# Swapping residues in a nanobody against a Streptomyces epimerase/dehydratase

The target is an NAD-dependent epimerase/dehydratase family protein from Streptomyces.

Target sequence, possibly a single domain: MPDTHSTATPAIPRRALVTGAAGFIGSHLAQTLAQAGTTVIGVDRRDPTRDQTAAANLAPLHGLPGYLHITADLLNCAIDPLLFDADAIFHLAGIPGVRPSWGPQFSEYVNANILATQRLLDAATRMRVPRLVVASSSSV

Starting nanobody, numbered sequentially along the chain: QVQLVESGGGLVQPGGRLRLSCAASGFTIDYAFMQWYRQSPGTERELVAAILASVDATDYGDSVKGRFTISRDNAKTTVYLEMNSLKPEDTATYYCSADVRRRTYWGRGTQVTVSS

The predicted pose of the binder on its target:
């Protein structure tokens, strides 16, 4: 069982939420955390049964101890259950990979990401999550 | 007090079936990250199955996918592992774990032996 005399580094979270987990950065972060012993809940709105890039990114995480993947939209899902006893949030959802065309589609993308982030921050406060890492985008 | 009690292990012939139960007390399982692990002497602990019931998410280790099913009954605060098409390599002590209240809790385990 767990190490009662370990000098293990305390910087590794015990339980983390990774949003954007089906993306390139998110999937690699999730894998690294889980292999280091973190319990990782990954969430991404992209459905790997319908999105081949998401499926490819998630493939190394399949059956990985400590990882559980959830296909859900942060705008519509209950966020508090994802954060129960979480030590950290790595919010990577909304990092643009490919810019959509200009116009109403782009405005919807930006507004959805802002609202999803606001919902996540509100939940993080309610659930007293001590660490939040938010990726900054250099692309619009 | 958080407690996890596994039951349902035993001796079974290859190709047989068993159902393991993990009775939880001291918390509601709706939001807990619940897992089944197994371990044989001298080996590392291996993930068998995981469930987060509040969002209907499950996952399985590669060696058991398609043969084992994790499920739960929130009213009974119990998580189950249905084990079908059992093989000798499934012989192990099976442990239930819960990640709740910022800690990981473990049961004492239940022995499953698959042998002719």
């Amino acid at each position: 069982m767990p190490d009662t005399h370990s000098t293990a580094t305390p910087a590794i979270p015990r339980r983390a939420l990774v949003t954007g987990a089906a993306g390139f950065i998110g999937s690699h972060l999730a894998q690294t955390l889980a292999q280091a012993g973190t319990t990782v809940i990954g969430v991404d709105r992209r459905d790997p049964t319908r999105d081949q890039t998401a499926a490819a990114n998630l493939a190394p995480l399949h059956g990985l101890p400590g990882y559980l993947h959830i296909t859900a939209d942060l705008l519509n899902c209950a966020i508090d259950p994802l954060l129960f006893d979480a030590d950290a949030i790595f919010h990577l959802a909304g990092i643009p990979g490919v810019r959509p065309s200009w116009g109403p589609q782009f405005s919807e993308y930006v507004n959805a990401n802002i609202l999803a982030t606001q919902r996540l921050l509100d939940a993080a406060t309610r659930m007293r999550v001590p660490r939040l890492v938010v990726a900054s985008s250099s692309s619009v | 007090q958080v407690q996890l009690v596994e039951s349902g292990g035993g001796l079974v012939q290859p190709g047989g079936r068993l159902r393991l139960s993990c009775a939880a007390s001291g918390f509601t399982i709706d939001y807990a990250f619940m897992q089944w692990y197994r371990q044989s002497p001298g080996t590392e602990r291996e993930l068998v199955a995981a469930i987060l019931a509040s969002v209907d998410a499950t996952d399985y280790g590669d060696s058991v996918k398609g043969r084992f099913t994790i499920s739960r009954d929130n009213a009974k605060t119990t998580v189950y592992l249905e084990m079908n098409s059992l093989k000798p390599e499934d012989t192990a002590t099976y442990y239930c774990s819960a990640d709740v209240r910022r800690r990981t809790y473990w049961g004492r385990g239940t022995q499953v032996t698959v042998s002719s």

All structures and outcomes here are a model's predictions, plausible but untested by experiment.

## 1. Tyr31Phe and Asp99Leu

Problem: Is the Tyr31Phe and Asp99Leu variant predicted to bind the target less well than the starting design?

Solution: Yes, much weaker binding is predicted, and the variant has no reliable placement on the target. In CDR1, Tyr31 rests against target Pro81 and Phe84. In CDR3, Asp99 forms a salt bridge with target Arg14 and hydrogen bonds with Thr39 and, through backbone, Arg15. Phenylalanine removes only a hydroxyl, whereas leucine removes a charge, making Asp99Leu the likelier cause, though neither swap is isolated.

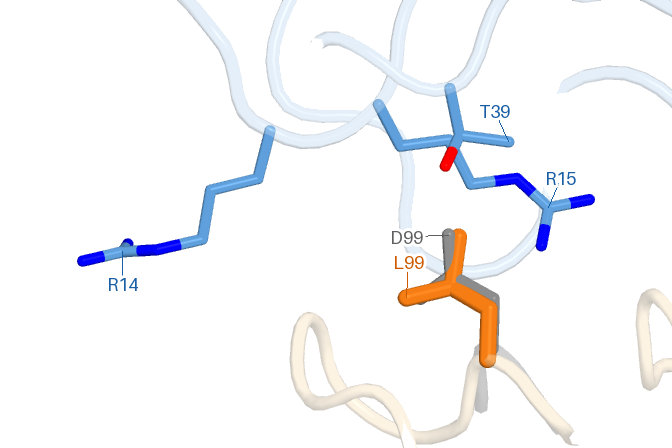
Asp99Leu, with the old side chain in gray, the new one in orange, and target Arg14, Arg15 and Thr39 in blue. Each close-up shows one of several predicted models, with close polar atoms joined by dashes; some don't hold up in repeat predictions, and the text doesn't count them.

## 2. Asp99Ser

Problem: Which better describes the Asp99Ser variant in the model: a stronger binder than the running best, or a weaker one?

Solution: A weaker one, as modelled, with no dependable binding position. Serine can form hydrogen bonds, but it is short and neutral and cannot replace the salt bridge to target Arg14. Beside two target arginines, polarity alone seems insufficient, and the binder keeps Asp99.

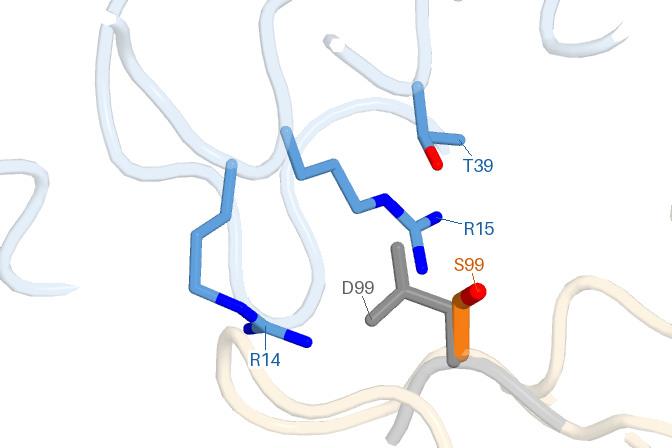
Asp99Ser laid onto the earlier design's pose, with target Arg14, Arg15 and Thr39.

## 3. Thr58Val

Problem: What is your best estimate of whether Thr58Val strengthens, weakens or preserves binding?

Solution: It preserves binding, by this estimate. This CDR2 position only grazes target Leu68 with either residue, so trading a hydroxyl for a methyl probably matters little. Elsewhere, binder Phe33 gains contact with target Ile41, and binder Val55 with target Leu82, without evident benefit. The swap is not kept.

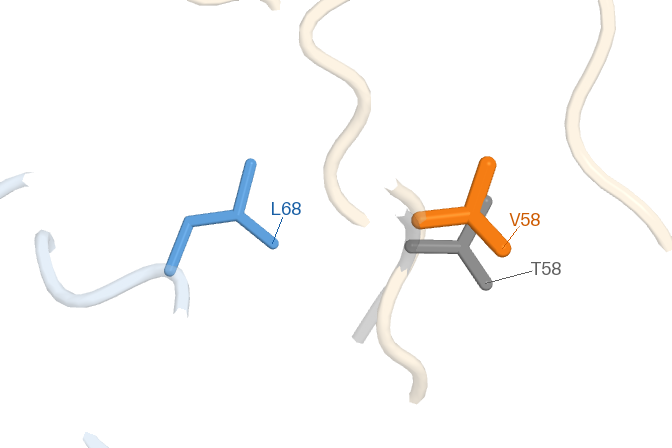
Thr58Val beside target Leu68.

## 4. Gln35Arg and Asp99Leu

Problem: How is the Gln35Arg and Asp99Leu variant predicted to fare against the running best?

Solution: It fares far worse, and the model cannot place it with confidence. Gln35 in CDR1 lightly touches target Gly66, where a long, charged arginine may fit poorly. Leucine again removes the binder's charge partner for target Arg14. All the variants lacking Asp99 so far have lost ground, which implicates that swap and leaves the effect of Gln35Arg unknown.

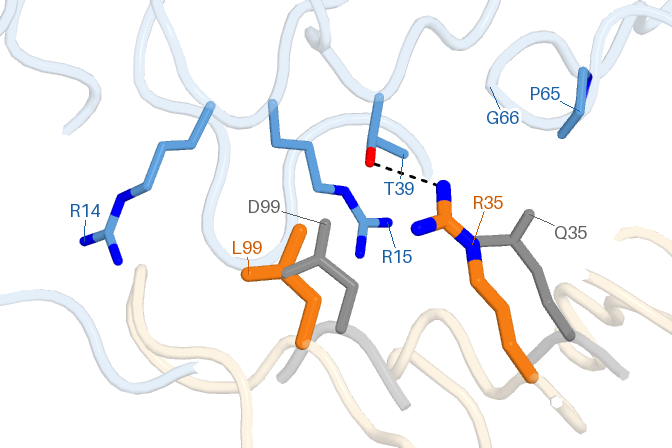
Asp99Leu and Gln35Arg with target Arg14, Arg15, Thr39, Pro65 and Gly66.

## 5. Tyr31Gly and Arg102Lys

Problem: Would the Tyr31Gly and Arg102Lys variant be expected to bind less well than the running best?

Solution: No; better binding is expected, and both swaps are carried forward. Gly31 gives up the ring's packing against target Pro81 and Phe84, merely brushing Arg15 and Phe84. In CDR3, Lys102 keeps a backbone hydrogen bond to target Arg14 but loses arginine's links to Asp85, Ala86 and Asp87.

Meanwhile, binder Ser54 gains a hydrogen bond to the backbone of target Pro81 and contact with Phe84, and binder Phe33 reaches target Ile41. Removing the bulky tyrosine may let CDR2 settle closer, but neither swap can be credited alone.

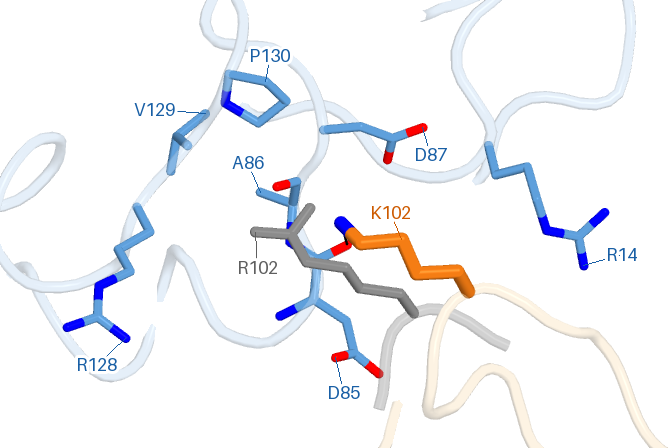
Arg102Lys with target residues including Arg14, Asp85, Ala86 and Asp87.

## 6. Ala32Tyr

Problem: Is the Ala32Tyr variant predicted to be a stronger binder than the running best, or a weaker one?

Solution: A much weaker one is predicted, with no convincing docked arrangement. Ala32 in CDR1 makes only glancing contact with target Arg15. A large ring here probably crowds the target or distorts the loop that presents the binder's neighboring Phe33.

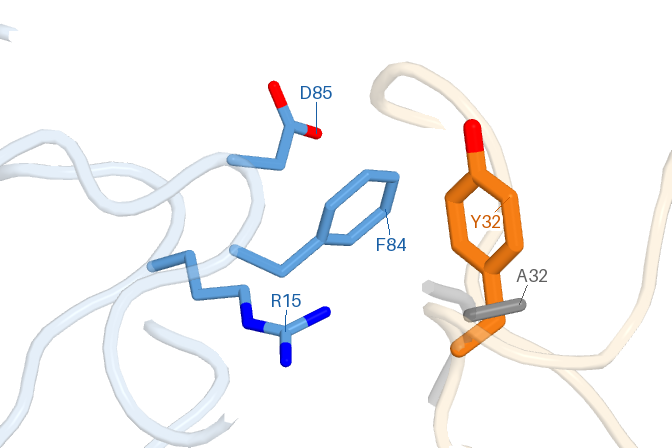
Ala32Tyr with target Arg15, Phe84 and Asp85.

## 7. Val100Arg

Problem: By your best estimate, does Val100Arg strengthen, weaken or preserve binding?

Solution: It strengthens binding, by this estimate, and the variant becomes the running best. Val100 in CDR3 scarcely reaches target Asp85, whereas arginine lies against that loop residue and forms a salt bridge with it. Length and positive charge appear to turn a near miss into a useful pairing.

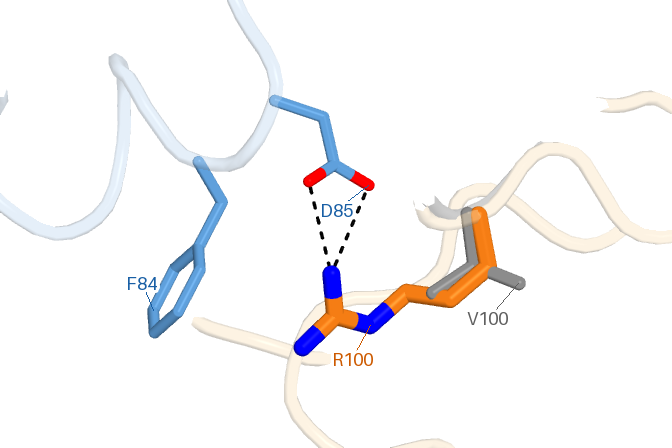
Val100Arg with target Phe84 and Asp85.

## 8. Ala50Val and Ser54Ala

Problem: Briefly, how does the Ala50Val and Ser54Ala variant fare in the model compared with the running best?

Solution: It is predicted to fare better, and both CDR2 swaps are kept. Ala50 skims target Leu68, and valine skims both Tyr67 and Leu68. Ala54 loses serine's hydrogen bond to the backbone of target Pro81 but still sits against Pro81 and Phe84. Both swaps make the binder more hydrophobic opposite nonpolar target residues, which may explain the gain, though their shares are unknown.

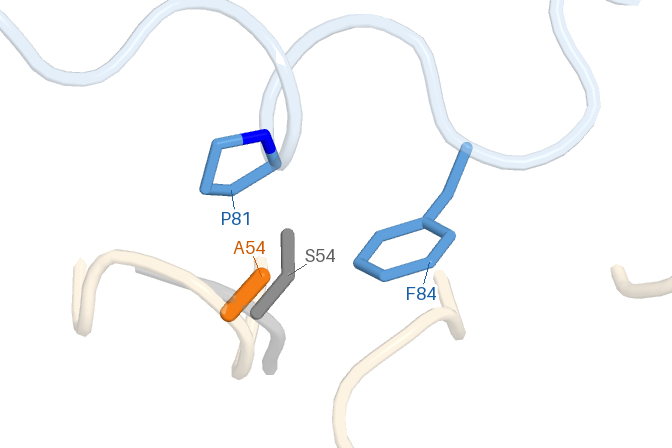
Ser54Ala with target Pro81 and Phe84.

## 9. Ile51Leu and Asp59Ala

Problem: Would the Ile51Leu and Asp59Ala variant be expected to bind less well than the running best?

Solution: Yes, far weaker binding is expected, and no trustworthy complex emerges. Both CDR2 residues originally have only marginal contact with target Leu68, as Asp59 also does with target His62. These contacts do not explain so large a loss; one or both residues may support the loop's shape.

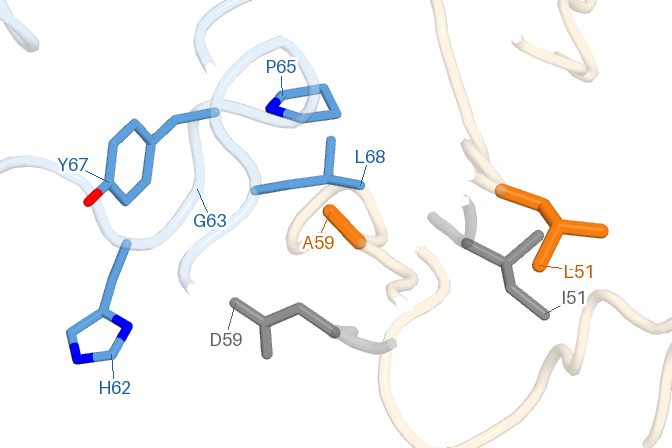
Asp59Ala and Ile51Leu with target His62, Gly63, Pro65, Tyr67 and Leu68.

## 10. Gly31Asp

Problem: Which better describes the modelled Gly31Asp variant: a stronger binder than the running best, or a weaker one?

Solution: A far weaker one, by prediction. In the running best, Gly31 has a backbone hydrogen bond to target Arg15, and aspartate trades it for contact with the nonpolar target Phe84. Further away, binder Gln35, Tyr37 and Leu47 lose contacts with target Gly66, Pro65 and Gly63, respectively. Since the larger tyrosine was accommodated here, the trouble is probably charge more than size, with the mismatch shifting the whole binder.

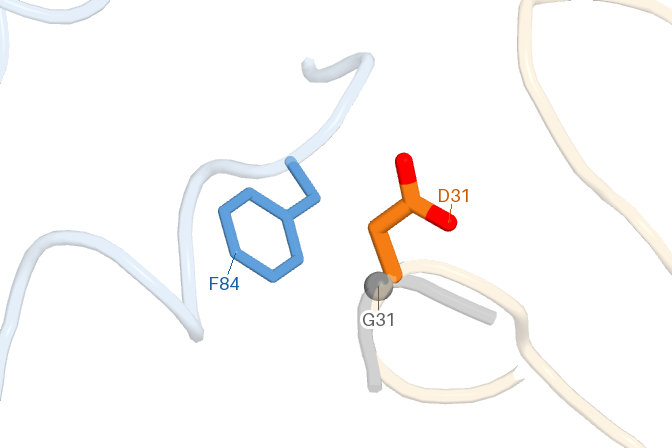
Gly31Asp beside target Phe84.

## 11. Phe33Ile and Arg100Leu

Problem: Could you estimate whether Phe33Ile together with Arg100Leu strengthens, weakens or preserves binding?

Solution: The pair greatly weakens it, by this estimate, leaving the binder's position uncertain. Phe33 in CDR1 spreads across target Thr39, Ile41, Gly66 and Leu68, a surface made mostly of strands that isoleucine may be too small to cover. Leu100 cannot keep the salt bridge to target Asp85. Either loss, or both, could be responsible.

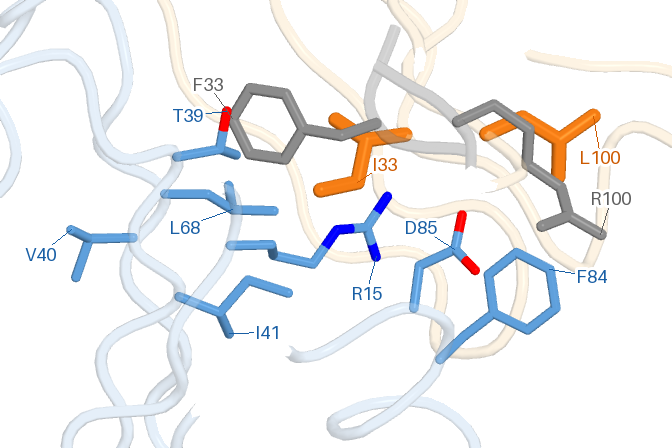
Phe33Ile and Arg100Leu with target residues including Thr39, Ile41, Leu68, Phe84 and Asp85.

## 12. Ile51Arg

Problem: How is the Ile51Arg variant expected to fare compared with the running best?

Solution: It fares worse, as modelled. Ile51 only grazes target Leu68, and arginine finds no lasting partner. Binder Val50 gains packing against target Leu68, while binder Arg100 loses its packing against target Asp85. These indirect changes suggest that Ile51 has a structural role, for which a long, charged side chain is poorly suited.

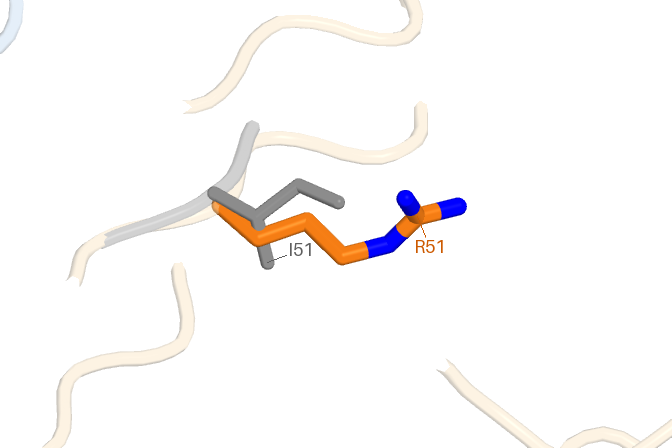
Ile51Arg, with no target residue close enough to be drawn.

## 13. Thr104Gln

Problem: Is the Thr104Gln variant predicted to bind less well than the running best?

Solution: Yes, weaker binding is predicted. Thr104 in CDR3 forms a hydrogen bond with target Arg14, which glutamine hardly touches. Glutamine is also polar, but its longer, more flexible side chain apparently gives up that contact and supplies nothing in its place.

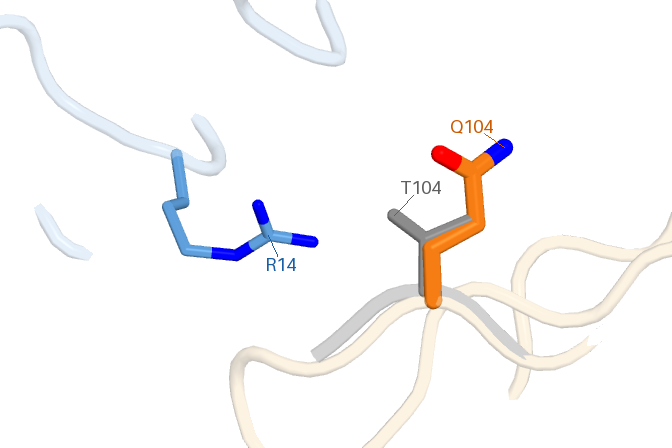
Thr104Gln beside target Arg14.

## 14. Met34Val

Problem: Does the model make the Met34Val variant a stronger binder than the running best, or a weaker one?

Solution: A stronger one, as computed, so the swap is carried forward. Neither residue at this CDR1 position makes sustained contact with the target. Around it, binder Phe33 gains target Tyr67, and binder Val50 takes up packing against target Leu68 as binder Ala57 lets go of it. This position usually faces a nanobody's core, so valine may act by adjusting how nearby residues are presented.

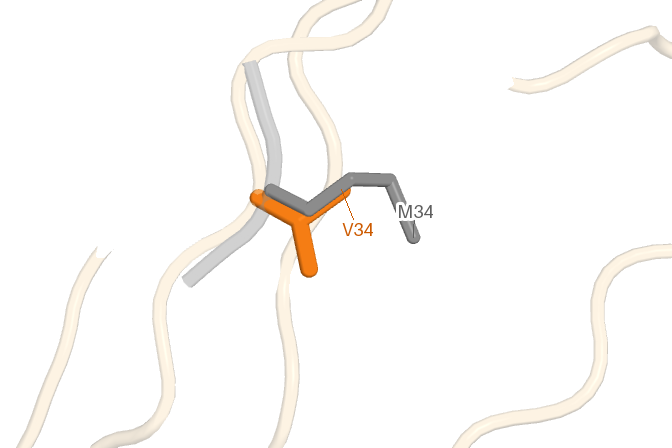
Met34Val, with no target residue near enough to be shown.

## 15. Thr104Ile

Problem: What is your best estimate of whether Thr104Ile strengthens, weakens or preserves binding?

Solution: It preserves binding, by this estimate, and threonine stays. Isoleucine replaces the hydrogen bond to target Arg14 with packing against the same residue, and binder Asp99 gains packing against target Thr39. Taken with the glutamine variant, this suggests that either kind of contact with Arg14 will serve, perhaps helped by the beta-branched shape that threonine and isoleucine share.

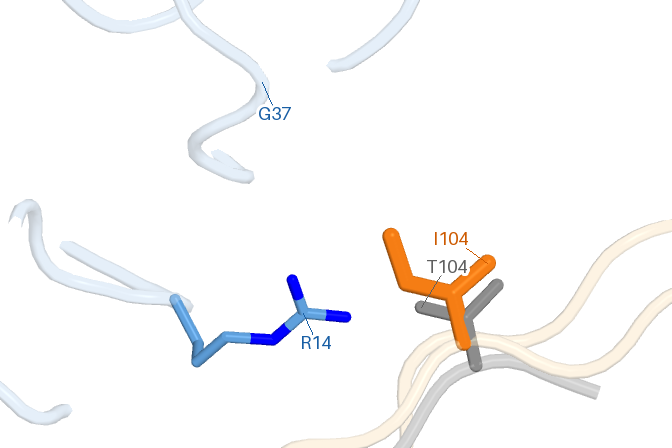
Thr104Ile with target Arg14 and Gly37.

## 16. Ala54Phe

Problem: How is the Ala54Phe variant predicted to fare against the running best?

Solution: It is expected to fare worse. Alanine and phenylalanine both lie against target Pro81 and Phe84, so the ring gives CDR2 no new partner. The contacts alone do not explain the decline, though the extra bulk may be awkward where a methyl group already reaches the target.

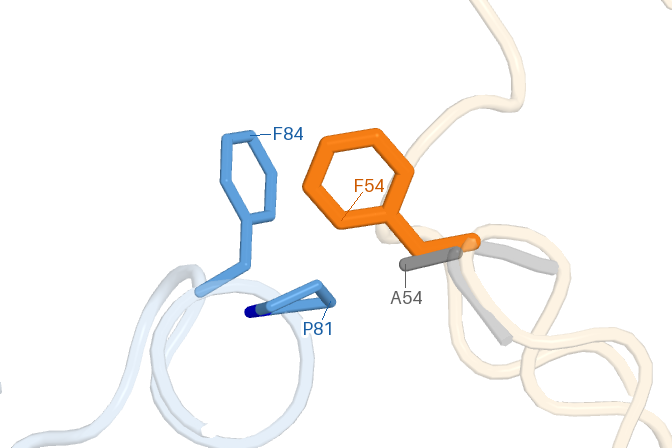
Ala54Phe with target Pro81 and Phe84.

## 17. Leu52Trp and Asp59Thr

Problem: Would the Leu52Trp and Asp59Thr variant be expected to bind less well than the running best?

Solution: Yes, much weaker binding is expected, with no reliable fit to the target. Leu52 in CDR2 rests on target Ile41, where tryptophan may be too large. Binder Asp59 only brushes target His62 and Leu68, yet both variants that replace it do very poorly. Each carries a second swap, so its importance remains unproven.

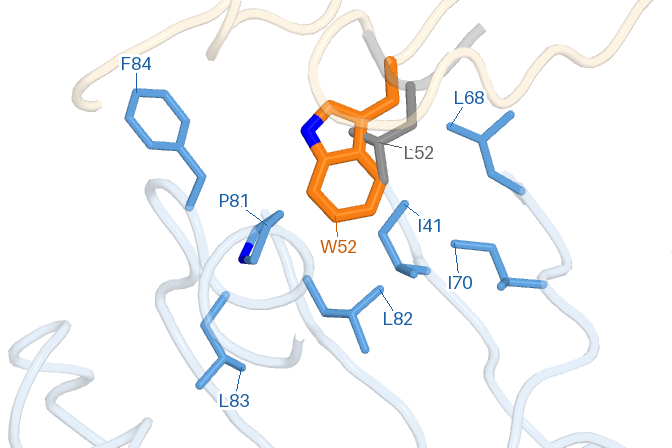
Leu52Trp with target residues including Ile41, Leu68, Ile70, Pro81 and Phe84.

## 18. Phe33Ser

Problem: Is the Phe33Ser variant predicted to be a stronger binder than the running best, or a weaker one?

Solution: A far weaker one is predicted, and the model cannot settle on where it sits. Binder Phe33 covers target Thr39, Ile41, Gly66, Tyr67 and Leu68, a patch that a small, polar serine cannot span. Because the swap comes alone, it supports the inference that this ring anchors the interface.

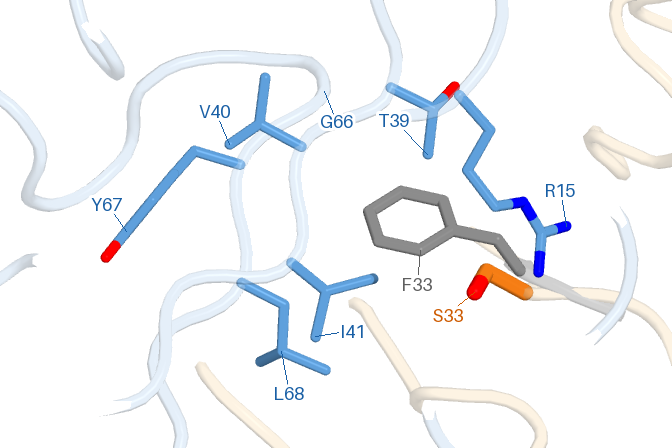
Phe33Ser laid onto the earlier design's pose, with target residues including Thr39, Ile41, Gly66, Tyr67 and Leu68.

## What this target wants from a binder

The overall best design carries Tyr31Gly, Met34Val, Ala50Val, Ser54Ala, Val100Arg and Arg102Lys. It is predicted to bind far better than the starting design, with a confidently modelled interface.

Final sequence: QVQLVESGGGLVQPGGRLRLSCAASGFTIDGAFVQWYRQSPGTERELVAVILAAVDATDYGDSVKGRFTISRDNAKTTVYLEMNSLKPEDTATYYCSADRRKRTYWGRGTQVTVSS

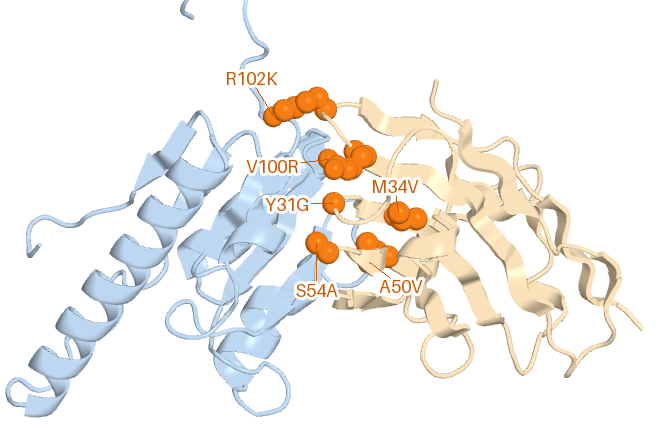
The final complex, with the target in pale blue, the binder in pale orange, and side chains that differ from the start as orange spheres.

The predictions favor two anchors on the binder: an aromatic ring at position 33, lying across the target's strands around Ile41 and Leu68, and an aspartate at 99, which ends up paired with both target Arg14 and Arg15. They also favor positive charge facing the target's acidic loop. Binder Arg100 pairs with target Asp85, and in the final complex binder Lys102 pairs with target Asp87. At binder position 104, either threonine or isoleucine maintains contact with target Arg14.

Around these anchors, the favored binder has small residues at 31, 32 and 54, valine at 34, and modest hydrophobic side chains across CDR2. Its Gln35, Tyr37, Leu47 and Asp62 hold the target loop running from His62 to Gly66.

The predictions argue against removing the ring at 33 or the charge at 99, adding bulk at 32 or 54, and placing aspartate at 31, arginine at 51 or glutamine at 104. They also call for care at binder positions 34 and 51, where swaps change the outcome despite little or no contact with the target.